# Shaping a minibinder against a cytokinin-activating enzyme

How can a small helical protein grip a surface where aromatic rings, charged side chains and exposed backbone lie side by side? It must cover the greasy parts without leaving polar groups stranded. That is the problem posed by this site on cytokinin riboside 5'-monophosphate phosphoribohydrolase from Alphaproteobacteria.

Target sequence: MKISNVCVYCGSSNGNEPAYVEAGQEFGRILARSGVGLVYGGGGVGVMGAIARSVMAEGGRVTGIIPDFLSTKEVQLKEVTELIVTDSMHTRKWTMFERSDAFVALPGGVGTLEEVIEMMTWAQLGRHKCPIVFLNLNGFWDPLIALLDHMIKSGFARSNIRSIYSVVDKVGDILPRIEAAI

Starting binder, 63 residues: MEELVRRFERALEEGDEALAMRLFRAILREIKRAAREGVSHEALYERLYDEFKRKFPDYFERL

Predicted structure:
Amino acid sequence: MKISNVCVYCGSSNGNEPAYVEAGQEFGRILARSGVGLVYGGGGVGVMGAIARSVMAEGGRVTGIIPDFLSTKEVQLKEVTELIVTDSMHTRKWTMFERSDAFVALPGGVGTLEEVIEMMTWAQLGRHKCPIVFLNLNGFWDPLIALLDHMIKSGFARSNIRSIYSVVDKVGDILPRIEAAI
Amino acid sequence: MEELVRRFERALEEGDEALAMRLFRAILREIKRAAREGVSHEALYERLYDEFKRKFPDYFERL
């Protein structure tokens, strides 16, 4: 099955190594060349801005989704193919979900984590079966994977949570993993 | 969309869990297709999810 859009959660900063921004740029080129649109949070800085600019530089589609109370306080990337301003964080989360066929977490901070965990929770509640993929660039997500395993061992998460997400180490493996899961 | 919803609700009435799940996923795909054209179906989605969960609570406990 062909996918139309991938939602990417990623950092609003560059991180402490160039590899984070470079991975965002590479994935942006891959999305554009594959004809897959980017859905993202609408920001213009950090890995977030880098992936959006990379998609557009290759002629790809970018949908930025930002809540109205942040549209004047944050650097937003106005040049995206489509900019959707929502009236709440709830509507933003729904819109990002409704517009997307799969979800990808690149390295990022607490906001990135909150976003990807929510999609995992929605899958646990049976709301969807969309692929969720972590780019474990240089082991970035190893601590999260270890924490999830700990939750399972401690009796707070069922082992089927492992079927909800996939982990890849290389940017080039993201789309193939999504396509295999659909 | 309307036909998928009717079939989904009939599968619920008939107790056909596997068919209801397949139809629920097909409806979500159509919701996402409509969203790309600017039409949101959040209220419909939430209603169908609640109906599914009420009819098959054991399925949702197994997730």

All structures and outcomes here are computed, not measured, so real binding may differ. Each mutant carries replacements in the binder and is compared with the baseline, the best design so far.

## 1. What does L63Y do at the binder's tip?

The terminal L63 rests against the target's Q124, and its backbone hydrogen-bonds to the target's R158. The mutant is predicted to bind more weakly and is dropped. Tyrosine still reaches Q124, but the hydrogen bond disappears, as does packing between binder Y49 and target L125. The larger ring may displace this end of the binder.

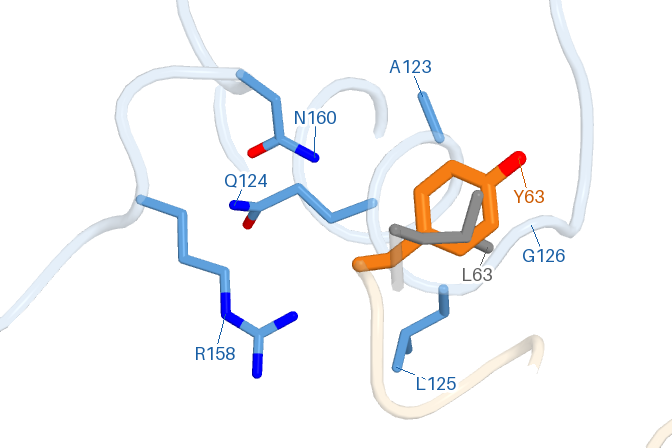
L63Y near target Q124 and R158, with the old side chain gray, the new one orange and target residues blue. Here and below, any dashes link polar atoms that lie close in one sampled model; the text counts only contacts that most of the models share.

## 2. How does L19A fare away from the interface?

L19, in helix 2, has no lasting contact with the target. Alanine is expected to help, and this mutant becomes the baseline. It makes no lasting contact either, so the interface offers no explanation. Alanine's preference for helices might play a part.

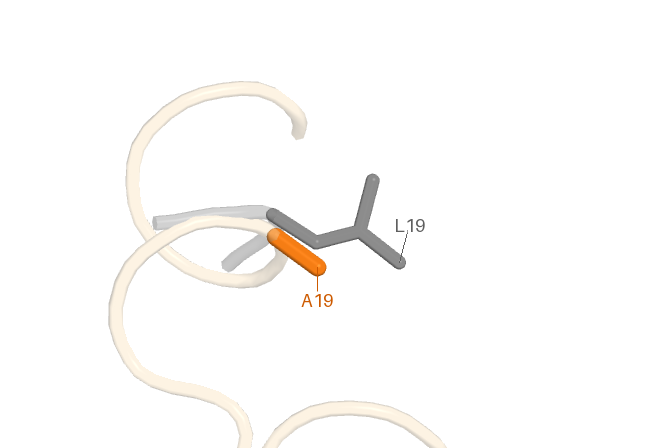
L19A, with no target residue close enough to draw.

## 3. What follows when L28A shortens a side chain?

L28, in helix 2, lies against the target's F97 and H128. The result is a large predicted loss, and leucine stays. Alanine reaches neither ring. New contacts elsewhere, including binder Y45 with target F97, apparently cannot make up for uncovering this patch.

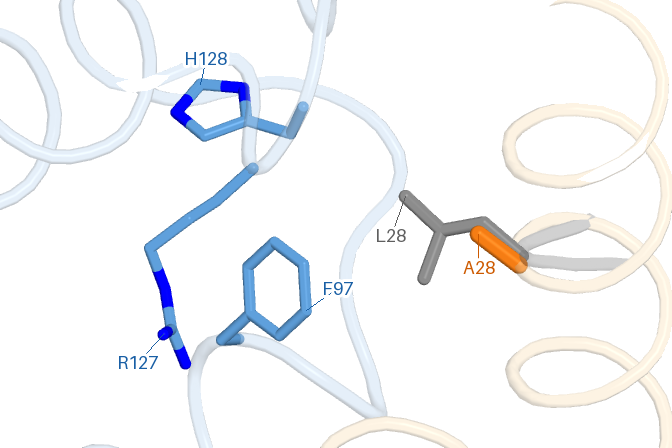
L28A beside target F97 and H128.

## 4. What does A35M do with its extra length?

A35, in helix 2, sits against target E98 and makes a backbone hydrogen bond to target R99. Methionine is predicted to be very harmful and is rejected. It keeps both interactions and adds packing against R99, so lost contacts are not the cause. The helix may approach too closely here to accommodate a long side chain comfortably.

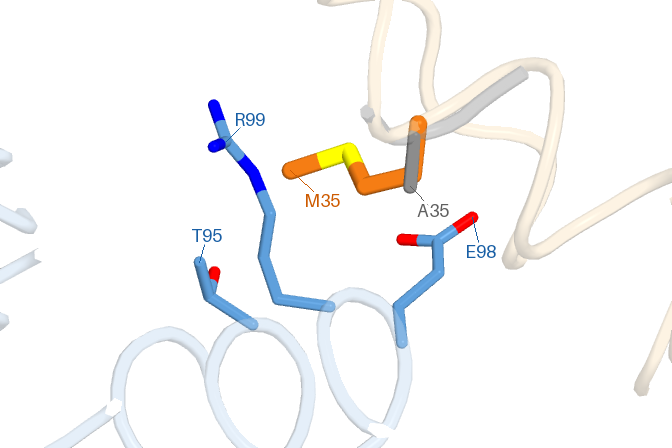
A35M beside target E98 and R99.

## 5. How do F24L and E61D work together?

F24, in helix 2, grazes the target's G126 and R127, while the backbone of E61, in helix 4, hydrogen-bonds to target R158. The pair is inferior by the score and is set aside. L24 has no steady contact, D61 only brushes R158, and binder Y45 stops packing against R127. Binder F60 picks up target L125 and a backbone bond to R158. The interface seems to shift, but neither replacement can be singled out.

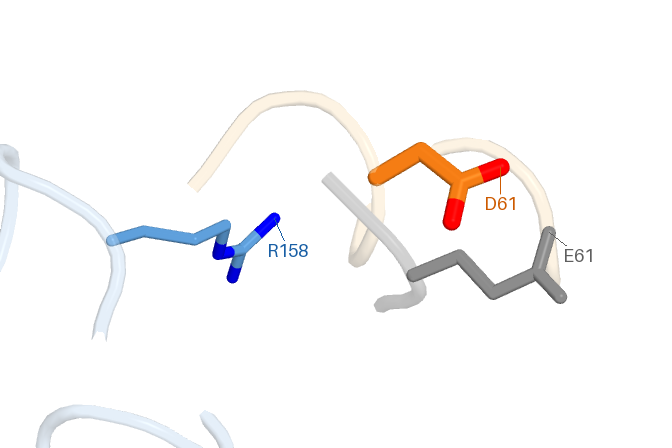
E61D, one of the two replacements, near target R158.

## 6. What comes of two leucines, E42L and F60L?

E42, in helix 3, hydrogen-bonds to target H90 and leans on target W94. F60, in helix 4, covers target G126. Together the replacements are expected to hurt, so neither is kept. L42 retains W94 but cannot hydrogen-bond to H90, and L60 contacts target L125 in place of G126. The missing polar bond is a plausible cause, though either change could be responsible.

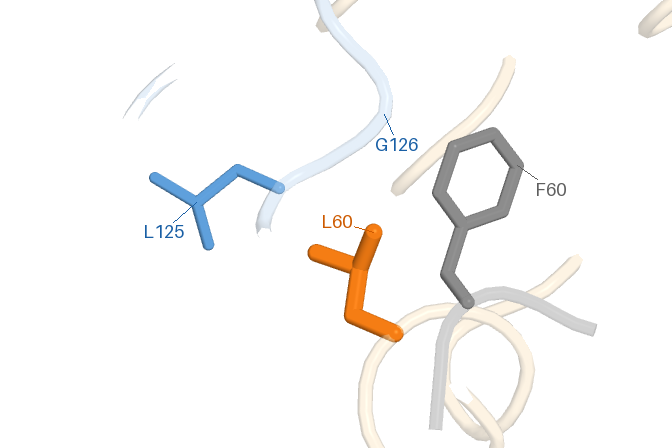
F60L, one of the two replacements, near target L125 and G126.

## 7. What changes when Y49F removes a hydroxyl?

Y49, in helix 3, hydrogen-bonds to the backbone of target L125 and packs against both L125 and target R127. Binding is predicted to weaken, and tyrosine stays. Phenylalanine keeps only the R127 contact, which suggests that the hydroxyl anchors the ring against this loop.

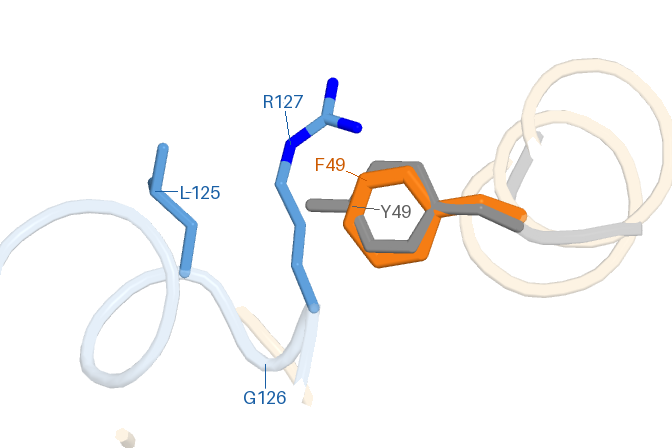
Y49F beside target L125 and R127.

## 8. How does A35W sit against the target?

A35 again starts against target E98, with its backbone bonded to target R99. This mutant is predicted to bind far more weakly and is discarded. Tryptophan touches the target's N5 and R99 but gives up both original interactions, and binder R36 loses target S4. As with methionine, crowding is the likely reason.

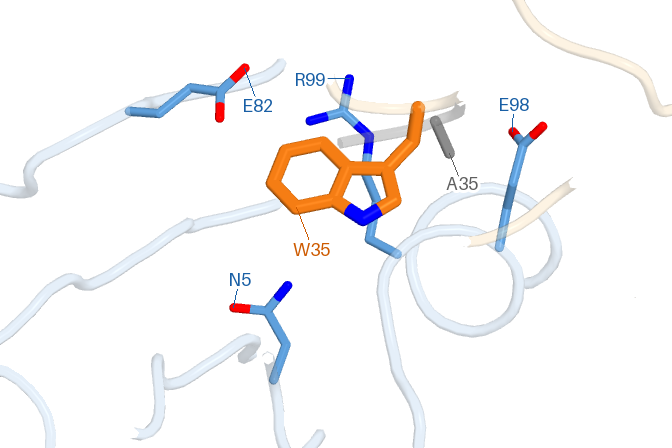
A35W among target N5, E98 and R99.

## 9. What happens when E46Y trades a charge for a ring?

E46, in helix 3, forms a salt bridge with target R127. The trade brings a predicted loss, leaving the baseline unchanged. Tyrosine lies against target W94 instead. Either the lost charge or the added bulk could account for the result.

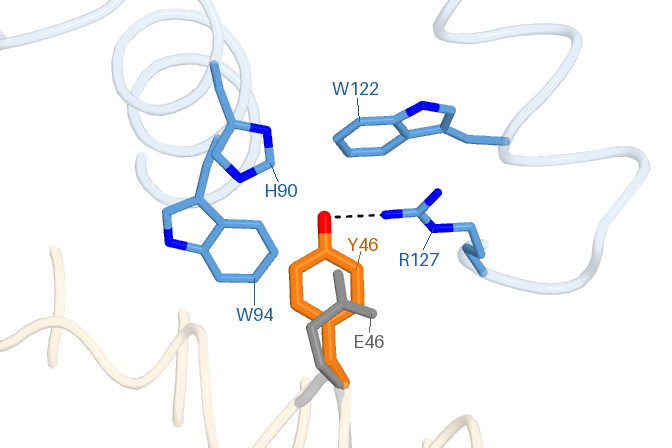
Binder E46Y near target W94 and R127.

## 10. What does R29K change near the target's first residue?

R29, in helix 2, touches target M1. Lysine is predicted to be harmless but brings no gain, so arginine stays. The M1 contact fades, suggesting that it contributes little.

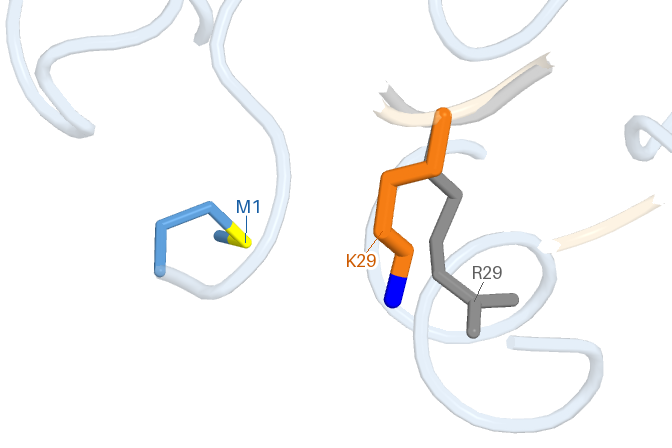
R29K near target M1.

## 11. How does R25Y fare beside a lysine?

R25, in helix 2, packs against target K129, putting two positive charges close together. The mutant is predicted to bind more tightly and becomes the baseline. Tyrosine lies against the target's H128 and K129 and hydrogen-bonds to the backbone of its G126. Binder F60 and L63 also gain contacts, with target L125 and N160 respectively. Relief of repulsion and the new hydrogen bond probably both contribute.

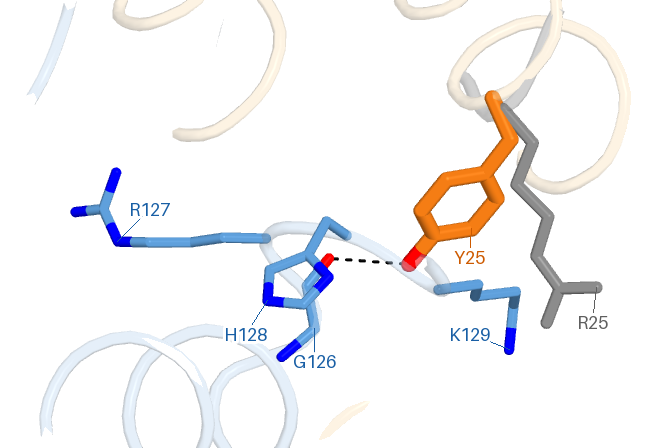
R25Y beside target G126, H128 and K129.

## 12. What do M21E and F56L do as a pair?

Neither M21, in helix 2, nor F56, in a loop, touches the target consistently. The pair is superior by the score, and both replacements join the baseline. E21 packs against target K129 and forms a salt bridge with it, while L56 stays out of contact. Binder F60 loses target L125 and G126, and binder E61 loses its bond to target R158. The salt bridge is an appealing explanation, but M21E is never tested alone.

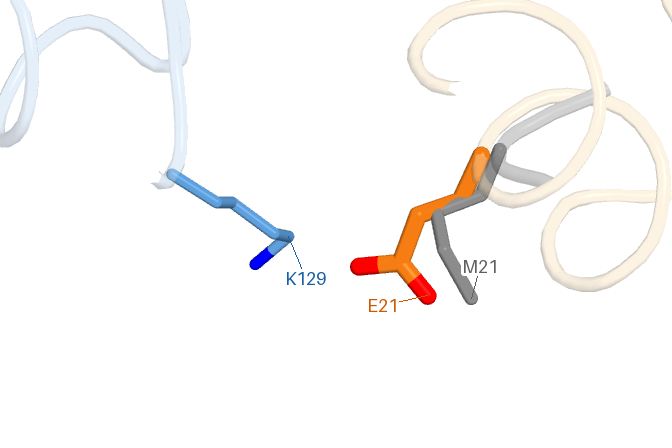
M21E, one of the two replacements, beside target K129.

## 13. What is the effect of a shorter acid, E46D?

E46 still pairs with target R127. Predicted binding is essentially unchanged, and glutamate is retained. Aspartate scarcely reaches R127, so a close salt bridge seems dispensable. Read alongside E46Y, this points to a preference for nearby negative charge, modest size or both.

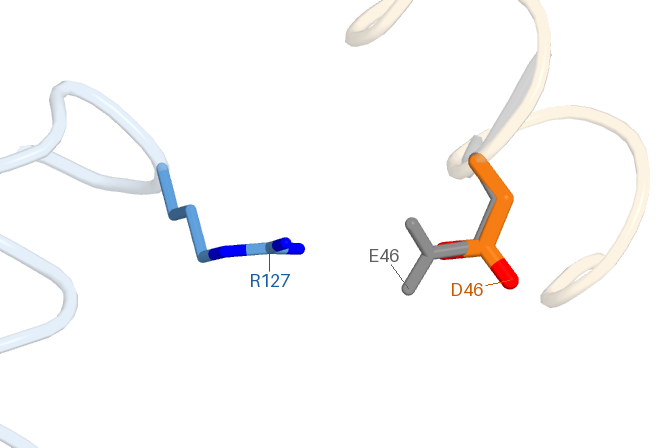
E46D near target R127.

## 14. How do K32R and A35E behave together?

In helix 2, K32 hydrogen-bonds to the target backbone at F97 and S100 and packs against F97 and E98. A35 adjoins the target's E98 and R99. The pair is expected to hurt badly and is rejected. The mutant has no reliably modelled binding position, so its contacts are unknown. Glutamate could crowd or repel E98, and arginine might fit the backbone site poorly, but their effects cannot be separated.

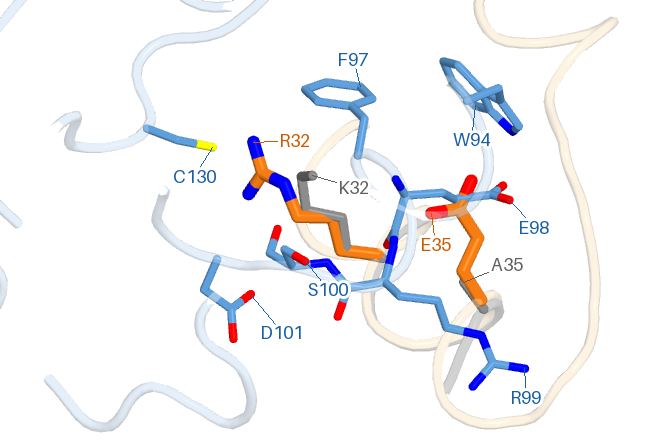
K32R and A35E overlaid on the baseline's pose, near target F97, E98, R99 and S100.

## 15. What does E61A do in helix 4?

In this baseline, E61 only skims target R158. The replacement is predicted to be neutral and is not adopted. Alanine skims R158 too, so the acidic side chain appears to add little.

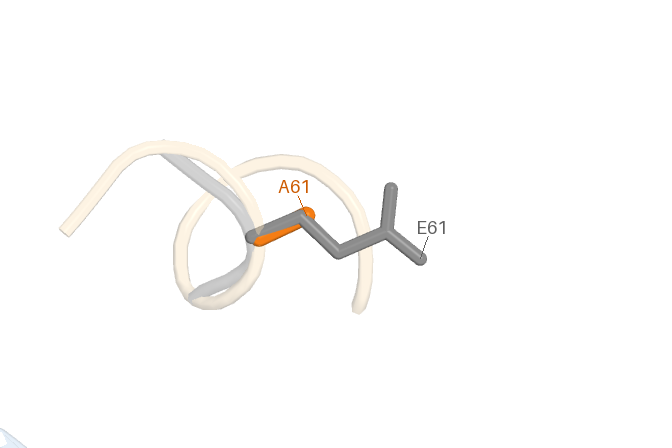
E61A, with no target residue near enough to show.

## 16. How does L28F meet the target's rings?

L28 rests on the target's F97 and H128. Phenylalanine is far inferior by the score, so leucine remains. The ring touches both partners, but binder K32 stops packing against target F97 and E98. Given the alanine result, this position probably needs enough bulk to cover the patch without disturbing its neighbour.

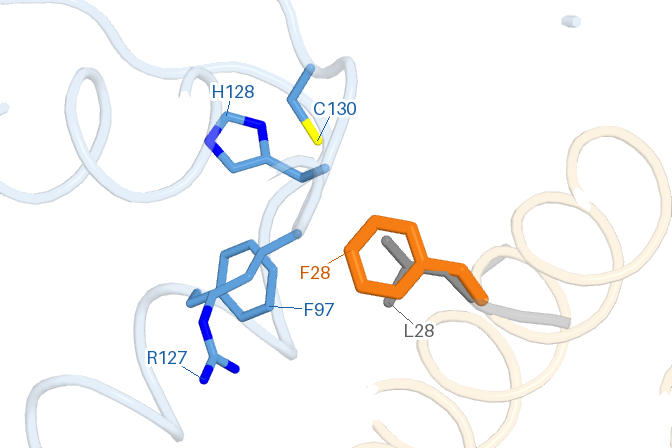
L28F beside target F97 and H128.

## Which design comes out ahead?

Mutant 12 is the best overall, carrying L19A, M21E, R25Y and F56L. It has a confidently modelled interface and is predicted to bind much more tightly than the starting design.

Its sequence: MEELVRRFERALEEGDEAAAERLFYAILREIKRAAREGVSHEALYERLYDEFKRKLPDYFERL

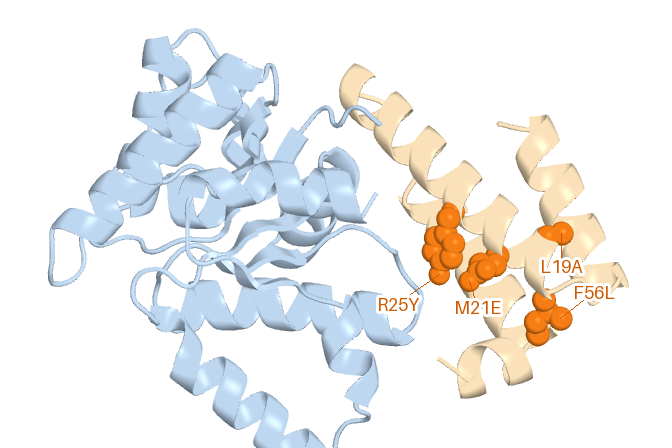
The final complex, with the target pale blue, the binder pale orange and side chains that differ from the start as orange spheres.

## What does this target want from a binder?

The predictions favor a closely fitted helix 2: leucine at binder position 28 against the target's F97 and H128, and a small alanine at 35 beside its E98 and R99. Between them, K32 bonds to the target backbone, though its role is not tested alone. Near target K129, they favor tyrosine over arginine at 25, and probably an acid at 21.

In helix 3, they favor a hydroxyl-bearing ring at 49 for the backbone of target L125, and either acid at 46 near target R127. Binder E42 may matter through target H90, while S40 and Y45 make untested contacts with target W94. At the tip, leucine is preferred to tyrosine.

The changes to avoid, by these predictions, are bulk at 35, shrinking or enlarging 28, and removing the hydroxyl at 49. Positive charge facing target K129 is probably best avoided too.